# An antibody Fv against Coccomyxa small ubiquitin-related modifier

Target sequence: MADEEATQAPQQDVKPEIKQDVQHLTLTVVHQDGSRVPFRVKRTTLFDKLFKAYCQKKSLDQNTLVFMGSDGQRLNAHQTPAEFDMEDGDTIEVQTHAIGGRC

Starting Fv, numbered sequentially along each chain: VH: EVQLVESGGGLVQPGGSLRLSCAASGYTLSDYSVHWVRQAPGKGLEWVGMINPRKGRTRFNPNFKDRFTISADTSKNTAYLQMNSLRAEDTAVYYCATRDGSHPFLSYWGQGTLVTVSS VL: DIQMTQSPSSLSASVGDRVTITCKSSQSLKNDNAKRNFLAWYQQKPGKAPKLLIYWATNLESGVPSRFSGSGSGTDFTLTISSLQPEDFATYYCQQKLGSPITFGQGTKVEIK

Backbone model:
């Protein structure tokens, strides 16, 4: 068994025996109005990119919204899905920012 | 101070079942994921799985998902690892661990509990 | 799975020596803006739980002595102990948290020479 080849990659994406999209997942943004918008992202994608894409699609101001993981944790723009152990099919809930600031 | 204490380890025969507990203190269990990590005697660390206790979302190392389940009782501030269909290769010290709020890595670990699977 | 390979598997060293341990991942551990690597280092003494030393590849965990440092990016990472102390004889593990499952290196045992 090659030290790098059988179960590990010798180059960037050279672990093709798995044919991986392992770094990509579909996250669905769910608004309190019931609408659902899926996004395909990497586990390393900053949430900022997803939030901006969502706000552009819905014509909303990102500064007025709070994004929550399915476990109830607030997601910040500089964080990534990998930090929250997210997997394909997970959801992100979006809500209007409450009066009293974000903090 | 944050503390995690595992319990429930012991000797079990192959094919048997065992439930481990991870009692948390010094923080609210539902705030952060709880991970189970095991270590066979003389071997390295192997991630078993995790739970986000607030809503019960779990993730497993594929090697275990058919035999092991993870649950939590937030009213007792405790997570559980249910192990079924145990095999000799499941003999290990089992740790629970959690992150702190500043990064996703495992800052807090329990002392571990030994599970021995032997005839 | 992302595989983590450490080198060496063991080493012998004296108090005061500079010790270097390497860790190689089968895939890049960088986030998209290339500022963070999903890599941590742990120390484990016999009969004890692992202790987090380094997070985000280079950040020192609170309470960890400054003689420990982490470096590297992408697929190649290094833990350095600048002047080995008696309490540093232990086994060291790298860990990735980019992919699922979470995986650890096989460990590097640092022994007294």
């Amino acid at each position: 068994m090659a030290d790098e080849e059988a179960t590990q990659a010798p180059q960037q994406d050279v672990k093709p025996e798995i044919k991986q999209d392992v770094q990509h997942l579909t996250l669905t943004v769910v608004h309190q109005d019931g609408s659902r918008v899926p996004f395909r992202v990497k586990r390393t994608t900053l949430f900022d990119k997803l939030f901006k894409a969502y706000c552009q699609k819905k014509s909303l101001d990102q500064n007025t919204l709070v994004f929550m993981g399915s476990d109830g944790q607030r997601l910040n723009a500089h964080q990534t899905p990998a930090e929250f152990d997210m997997e394909d099919g997970d959801t992100i809930e979006v809500q209007t920012h409450a009066i009293g600031g974000r903090c | 101070e944050v503390q995690l204490v595992e319990s429930g380890g012991g000797l079990v025969q192959p094919g048997g079942s065992l439930r481990l507990s991870c009692a948390a203190s010094g923080y609210t269990l539902s705030d952060y994921s709880v991970h189970w990590v095991r270590q066979a005697p003389g071997k390295g660390l192997e991630w078993v799985g995790m739970i986000n206790p607030r809503k019960g979302r779990t993730r497993f190392n594929p090697n275990f998902k058919d035999r092991f389940t993870i649950s939590a009782d937030t009213s007792k501030n405790t997570a559980y690892l249910q192990m079924n269909s145990l095999r000799a290769e499941d003999t290990a010290v089992y740790y629970c661990a959690t992150r702190d709020g500043s990064h996703p890595f495992l800052s807090y670990w329990g002392q571990g509990t030994l599970v021995t699977v032997s005839s | 799975d992302i595989q983590m390979t450490q080198s060496p598997s063991s080493l012998s060293a004296s108090v005061g020596d500079r010790v270097t341990i390497t860790c190689k991942s089968s895939q890049s551990l960088k986030n998209d803006n290339a500022k963070r690597n999903f890599l941590a280092w742990y120390q484990q003494k016999p009969g004890k739980a692992p202790k987090l030393l380094i997070y985000w590849a280079t950040n020192l965990e609170s309470g960890v002595p400054s003689r420990f440092s982490g470096s590297g990016s992408g697929t190649d990472f290094t833990l350095t102990i600048s002047s080995l102390q008696p309490e540093d004889f232990a086994t060291y593990y790298c860990q990735q948290k980019l992919g699922s499952p979470i995986t650890f290196g096989q460990g590097t045992k640092v022994e007294i020479k």

All structures and binding outcomes here come from prediction rather than experiment.

## CDR-H2 and the loops around it

The first variant combines VH R59E with VL N31K, N33S and F38L. It ranks far worse, with no reliable pose. In the starting template, VH R59 forms a salt bridge with target D90, VL N33 touches target L46, and VL F38 rests on target T80, A82 and E83. Glutamate facing D90 could repel it, but no change is isolated.

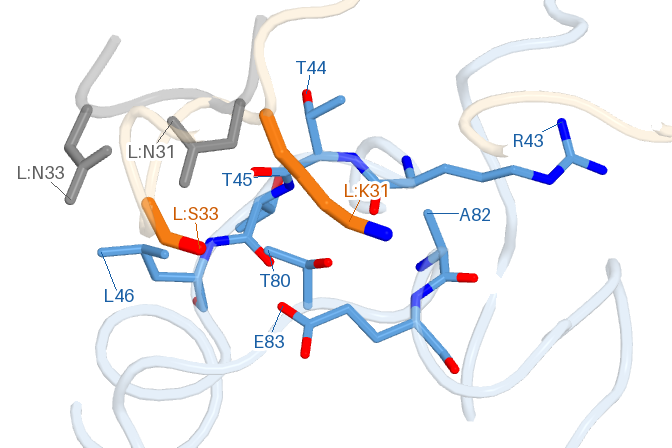
VL N33S and N31K laid onto the earlier pose near target T44, L46 and T80, with old side chains gray, new ones orange and target residues blue. Dashes in these pictures mark polar contacts in a single prediction; the text follows the consensus of the predictions, so the two can differ.

VH P104L with VL D32N, N33H and S100R is strongly disfavored by the calculation. No dependable complex emerges. The template's VH P104 lies against target E83, while VL D32 hydrogen-bonds to target T44 and T45. Disturbing either could be costly.

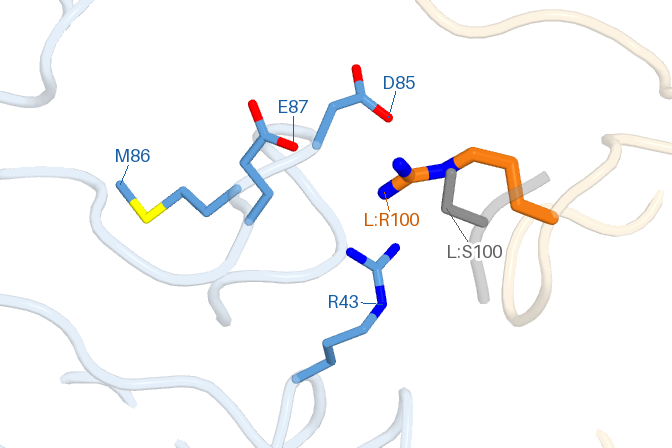
VL S100R beside target R43, D85 and E87.

VH R54A alone is predicted to impair binding. The arginine lies against target D71 and hydrogen-bonds to its backbone. Alanine cannot make that side-chain bond, which may explain why the pose becomes uncertain in this template.

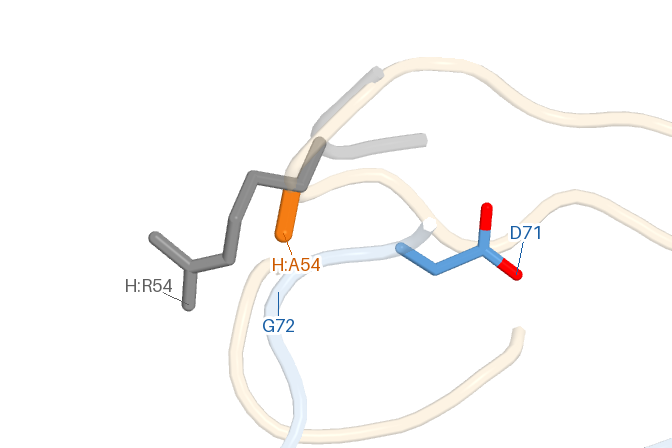
VH R54A with target D71 and G72.

VH R57N is expected to reduce affinity sharply, and leaves no trustworthy pose. R57 forms salt bridges with target D71 and D90 and hydrogen-bonds to the backbone of target F84 and D85. Short, neutral asparagine probably lacks the reach and charge to serve these acidic loops.

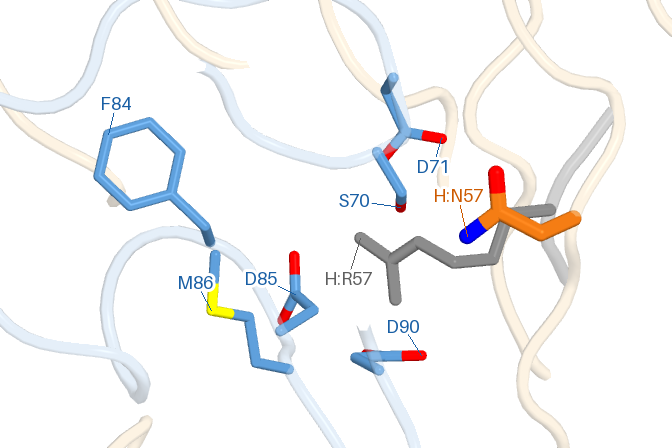
VH R57N laid onto the earlier pose, among target D71, F84, D85 and D90.

## CDR-L1 and CDR-L2

VL N33D outperforms the template in silico and replaces it. Both asparagine and aspartate sit against target L46, so the contacts do not explain the gain.

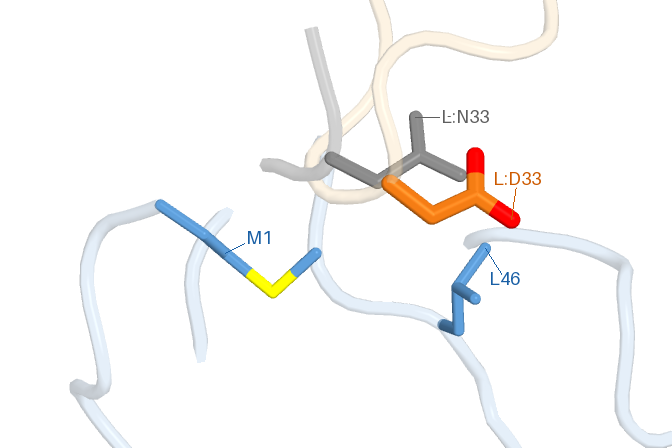
VL N33D with target M1 and L46.

VL W56H ranks worse. Tryptophan in CDR-L2 leans on E83, in a target helix, whereas the smaller histidine makes no lasting contact. VL D32 also loses target T44, although VL N31 picks it up and VL D33 pairs with target K49. The large ring may help hold the light chain in register.

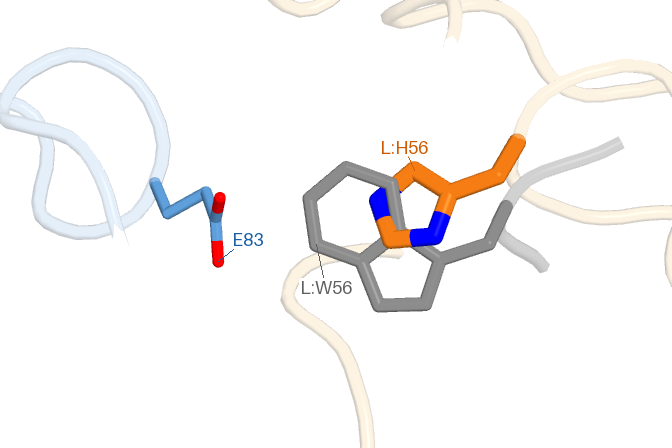
VL W56H beside target E83.

VL R36K is predicted to improve binding and is carried forward. Arginine only grazes target E83 here, while lysine forms a salt bridge with it. That pairing plausibly outweighs the loss of VL F38's contact with target T80 and VL K97's bond to the target A82 backbone.

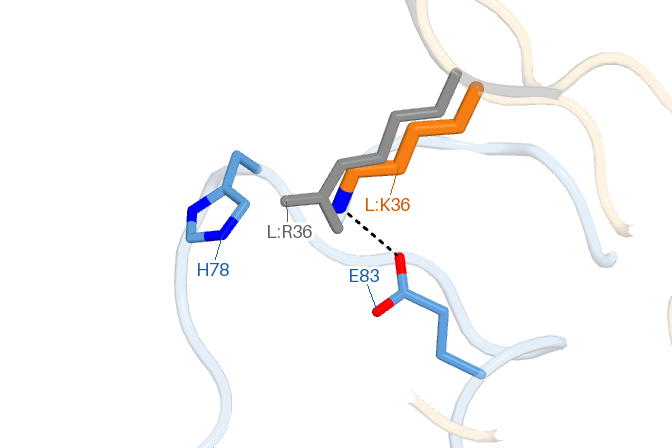
VL R36K with target H78 and E83.

## CDR-H1, CDR-H2 and their light-chain neighbors

The calculation favors VH D31S, N52K and K55I together, making this the template. VH S31 gains a backbone hydrogen bond to target Q73. Where VH N52 hydrogen-bonded to target D71, lysine reaches the backbone of target F84 and D85 and pairs with D90. VH I55 keeps contact with target S70 but gives up a salt bridge to E93. The lysine suits this acidic surface, though its own share is unknown.

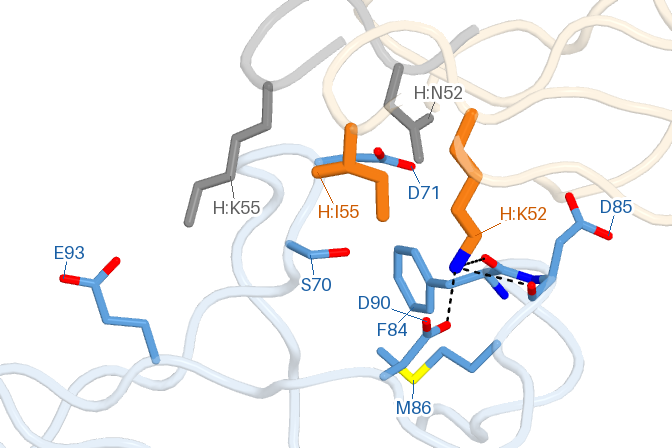
VH N52K and K55I near target S70, D71, D85, D90 and E93.

VH S31N and K52W with VL D33Y and K36Y underperform severely in silico. No pose is reliable. Bulky aromatics replace the lysines that paired with target D90 and E83, so both crowding and lost charge are possible causes.

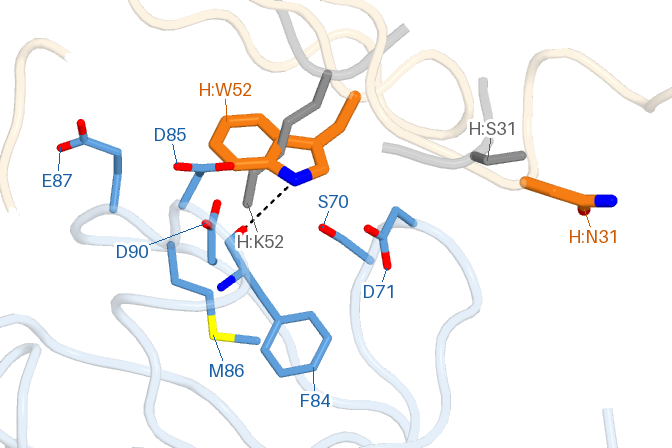
VH K52W and S31N near target D71, D85 and D90.

VH S30R and R59K with VL D32Q are expected to reduce affinity. VH position 30 still only brushes target D71, and VH K59 preserves a salt bridge to target E87. VL Q32, however, loses the aspartate's salt bridge to K42, on a target strand, and its hold on target T44 and T45. That loss is the likeliest cause, though it is not isolated.

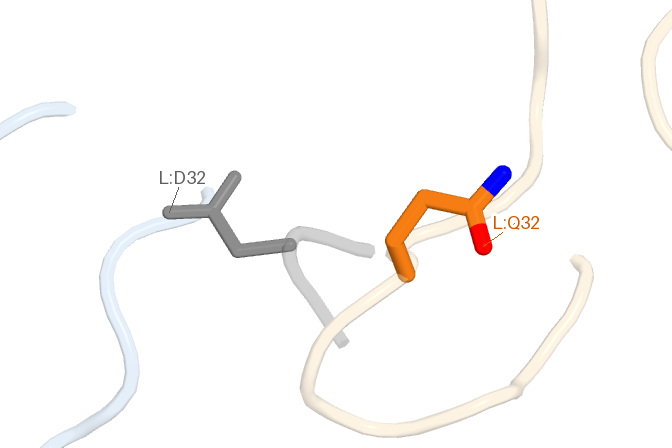
VL D32Q, with the earlier binder laid onto the new pose.

VH S33P leaves the ranking essentially unchanged and is not kept. Proline gives up serine's hydrogen bond to target D85, and VH S31 loses its bond to target Q73. These bonds appear dispensable, or are offset by something the contacts do not show.

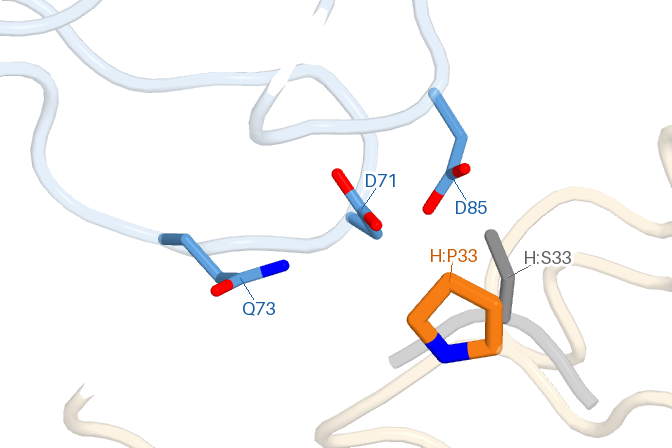
VH S33P with target D71, Q73 and D85.

## CDR-L1 and the third loops

On its own, VL D32N is disfavored by the calculation. Asparagine is about the size of aspartate, yet keeps no stable contact with target K42, T44 or T45. VL K36 also loses target E83, and new bonds from VL N31 and D33 do not compensate. Together with the glutamine variant, this suggests that the negative charge anchors CDR-L1.

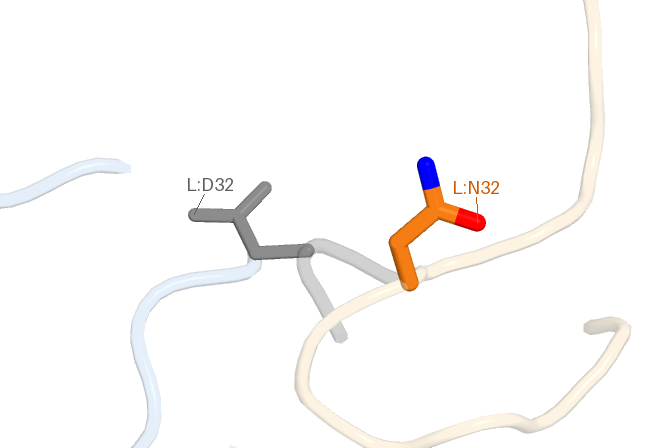
VL D32N, with the earlier binder laid onto the new pose.

VH Y32N and T58K with VL L98E rank far worse, giving no credible pose. The template's VH Y32 contacts and hydrogen-bonds to target Q73, VL L98 lies against target T44, and VH T58 only skims target E87. Losing the aromatic ring or putting charge in leucine's place could be responsible.

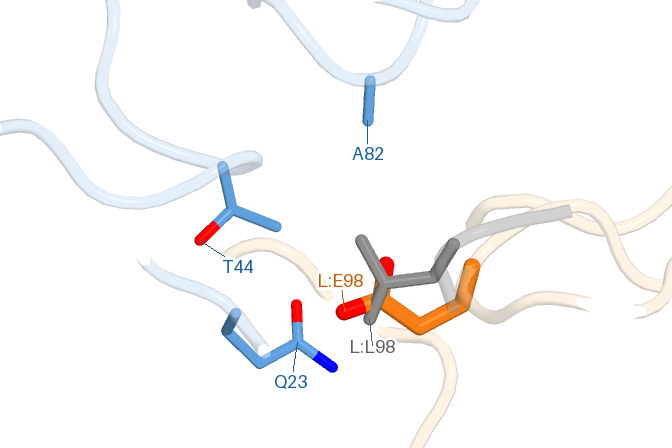
VL L98E with target Q23, T44 and A82.

VH G101P with VL G99S is expected to enhance affinity, and both enter the template. VL S99 settles against target R43, where glycine only brushed target V22, and VH R57 gains a bond to the target D85 backbone. VH position 101 makes no persistent contact before or after. Replacing glycines may stiffen these CDR3 loops, but the effects cannot be separated.

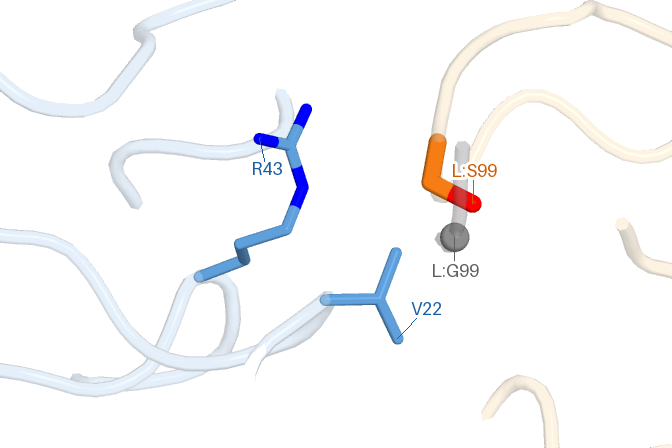
VL G99S with target V22 and R43.

VH R54A with VL K30A, N31T and K36R outperforms the template in silico and is adopted. VL R36 keeps the salt bridge to target E83 and adds contact with target H78, including a backbone hydrogen bond. VL positions 30 and 31 remain marginal. VH A54 still touches target D71, which now pairs with VH K52.

Alanine at VH 54 and arginine at VL 36 each ranked worse earlier, so context seems to matter. VH K52 may now cover for the missing VH R54, but no single change can be credited.

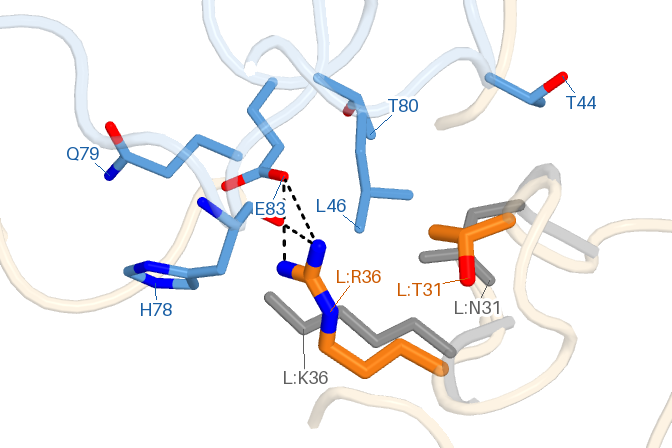
VL K36R and N31T near target T44, L46, H78 and E83.

## The whole interface

That variant is the best overall, ranking far better than the start and with a confidently predicted interface.

Final sequence: VH: EVQLVESGGGLVQPGGSLRLSCAASGYTLSSYSVHWVRQAPGKGLEWVGMIKPAIGRTRFNPNFKDRFTISADTSKNTAYLQMNSLRAEDTAVYYCATRDPSHPFLSYWGQGTLVTVSS VL: DIQMTQSPSSLSASVGDRVTITCKSSQSLATDDAKRNFLAWYQQKPGKAPKLLIYWATNLESGVPSRFSGSGSGTDFTLTISSLQPEDFATYYCQQKLSSPITFGQGTKVEIK

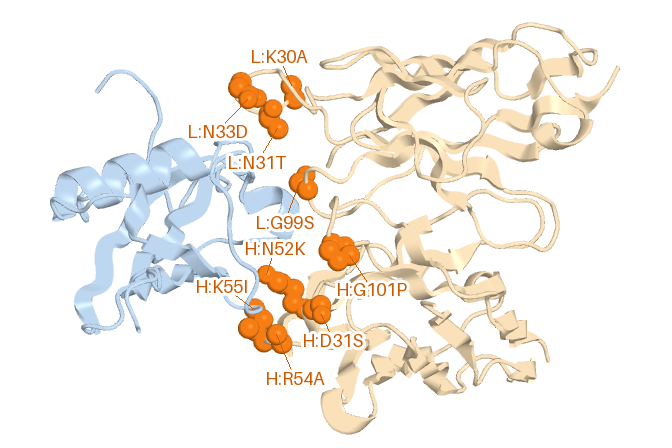
The final complex, with the target pale blue, the binder pale orange and side chains that differ from the start as orange spheres.

The predictions favor long, positive side chains facing target D71, E83, D85, E87 and D90. VH R57 has the clearest support, joined by VH K52 and R59, VL K97, and lysine or arginine at VL 36. Target E83 also favors a large aromatic neighbor at VL 56, with VL F38 and VH P104 alongside. The patch around target K42, T44 and T45 calls for the opposite charge, an aspartate at VL 32, and aspartate is also preferred to asparagine at VL 33.

The calculations argue against shortening and neutralizing VH R57, neutralizing VL D32 or shrinking VL W56. Acid at VH 59 or VL 98 and aromatics at VH 52 or VL 36 also look risky, although these appear only in combinations.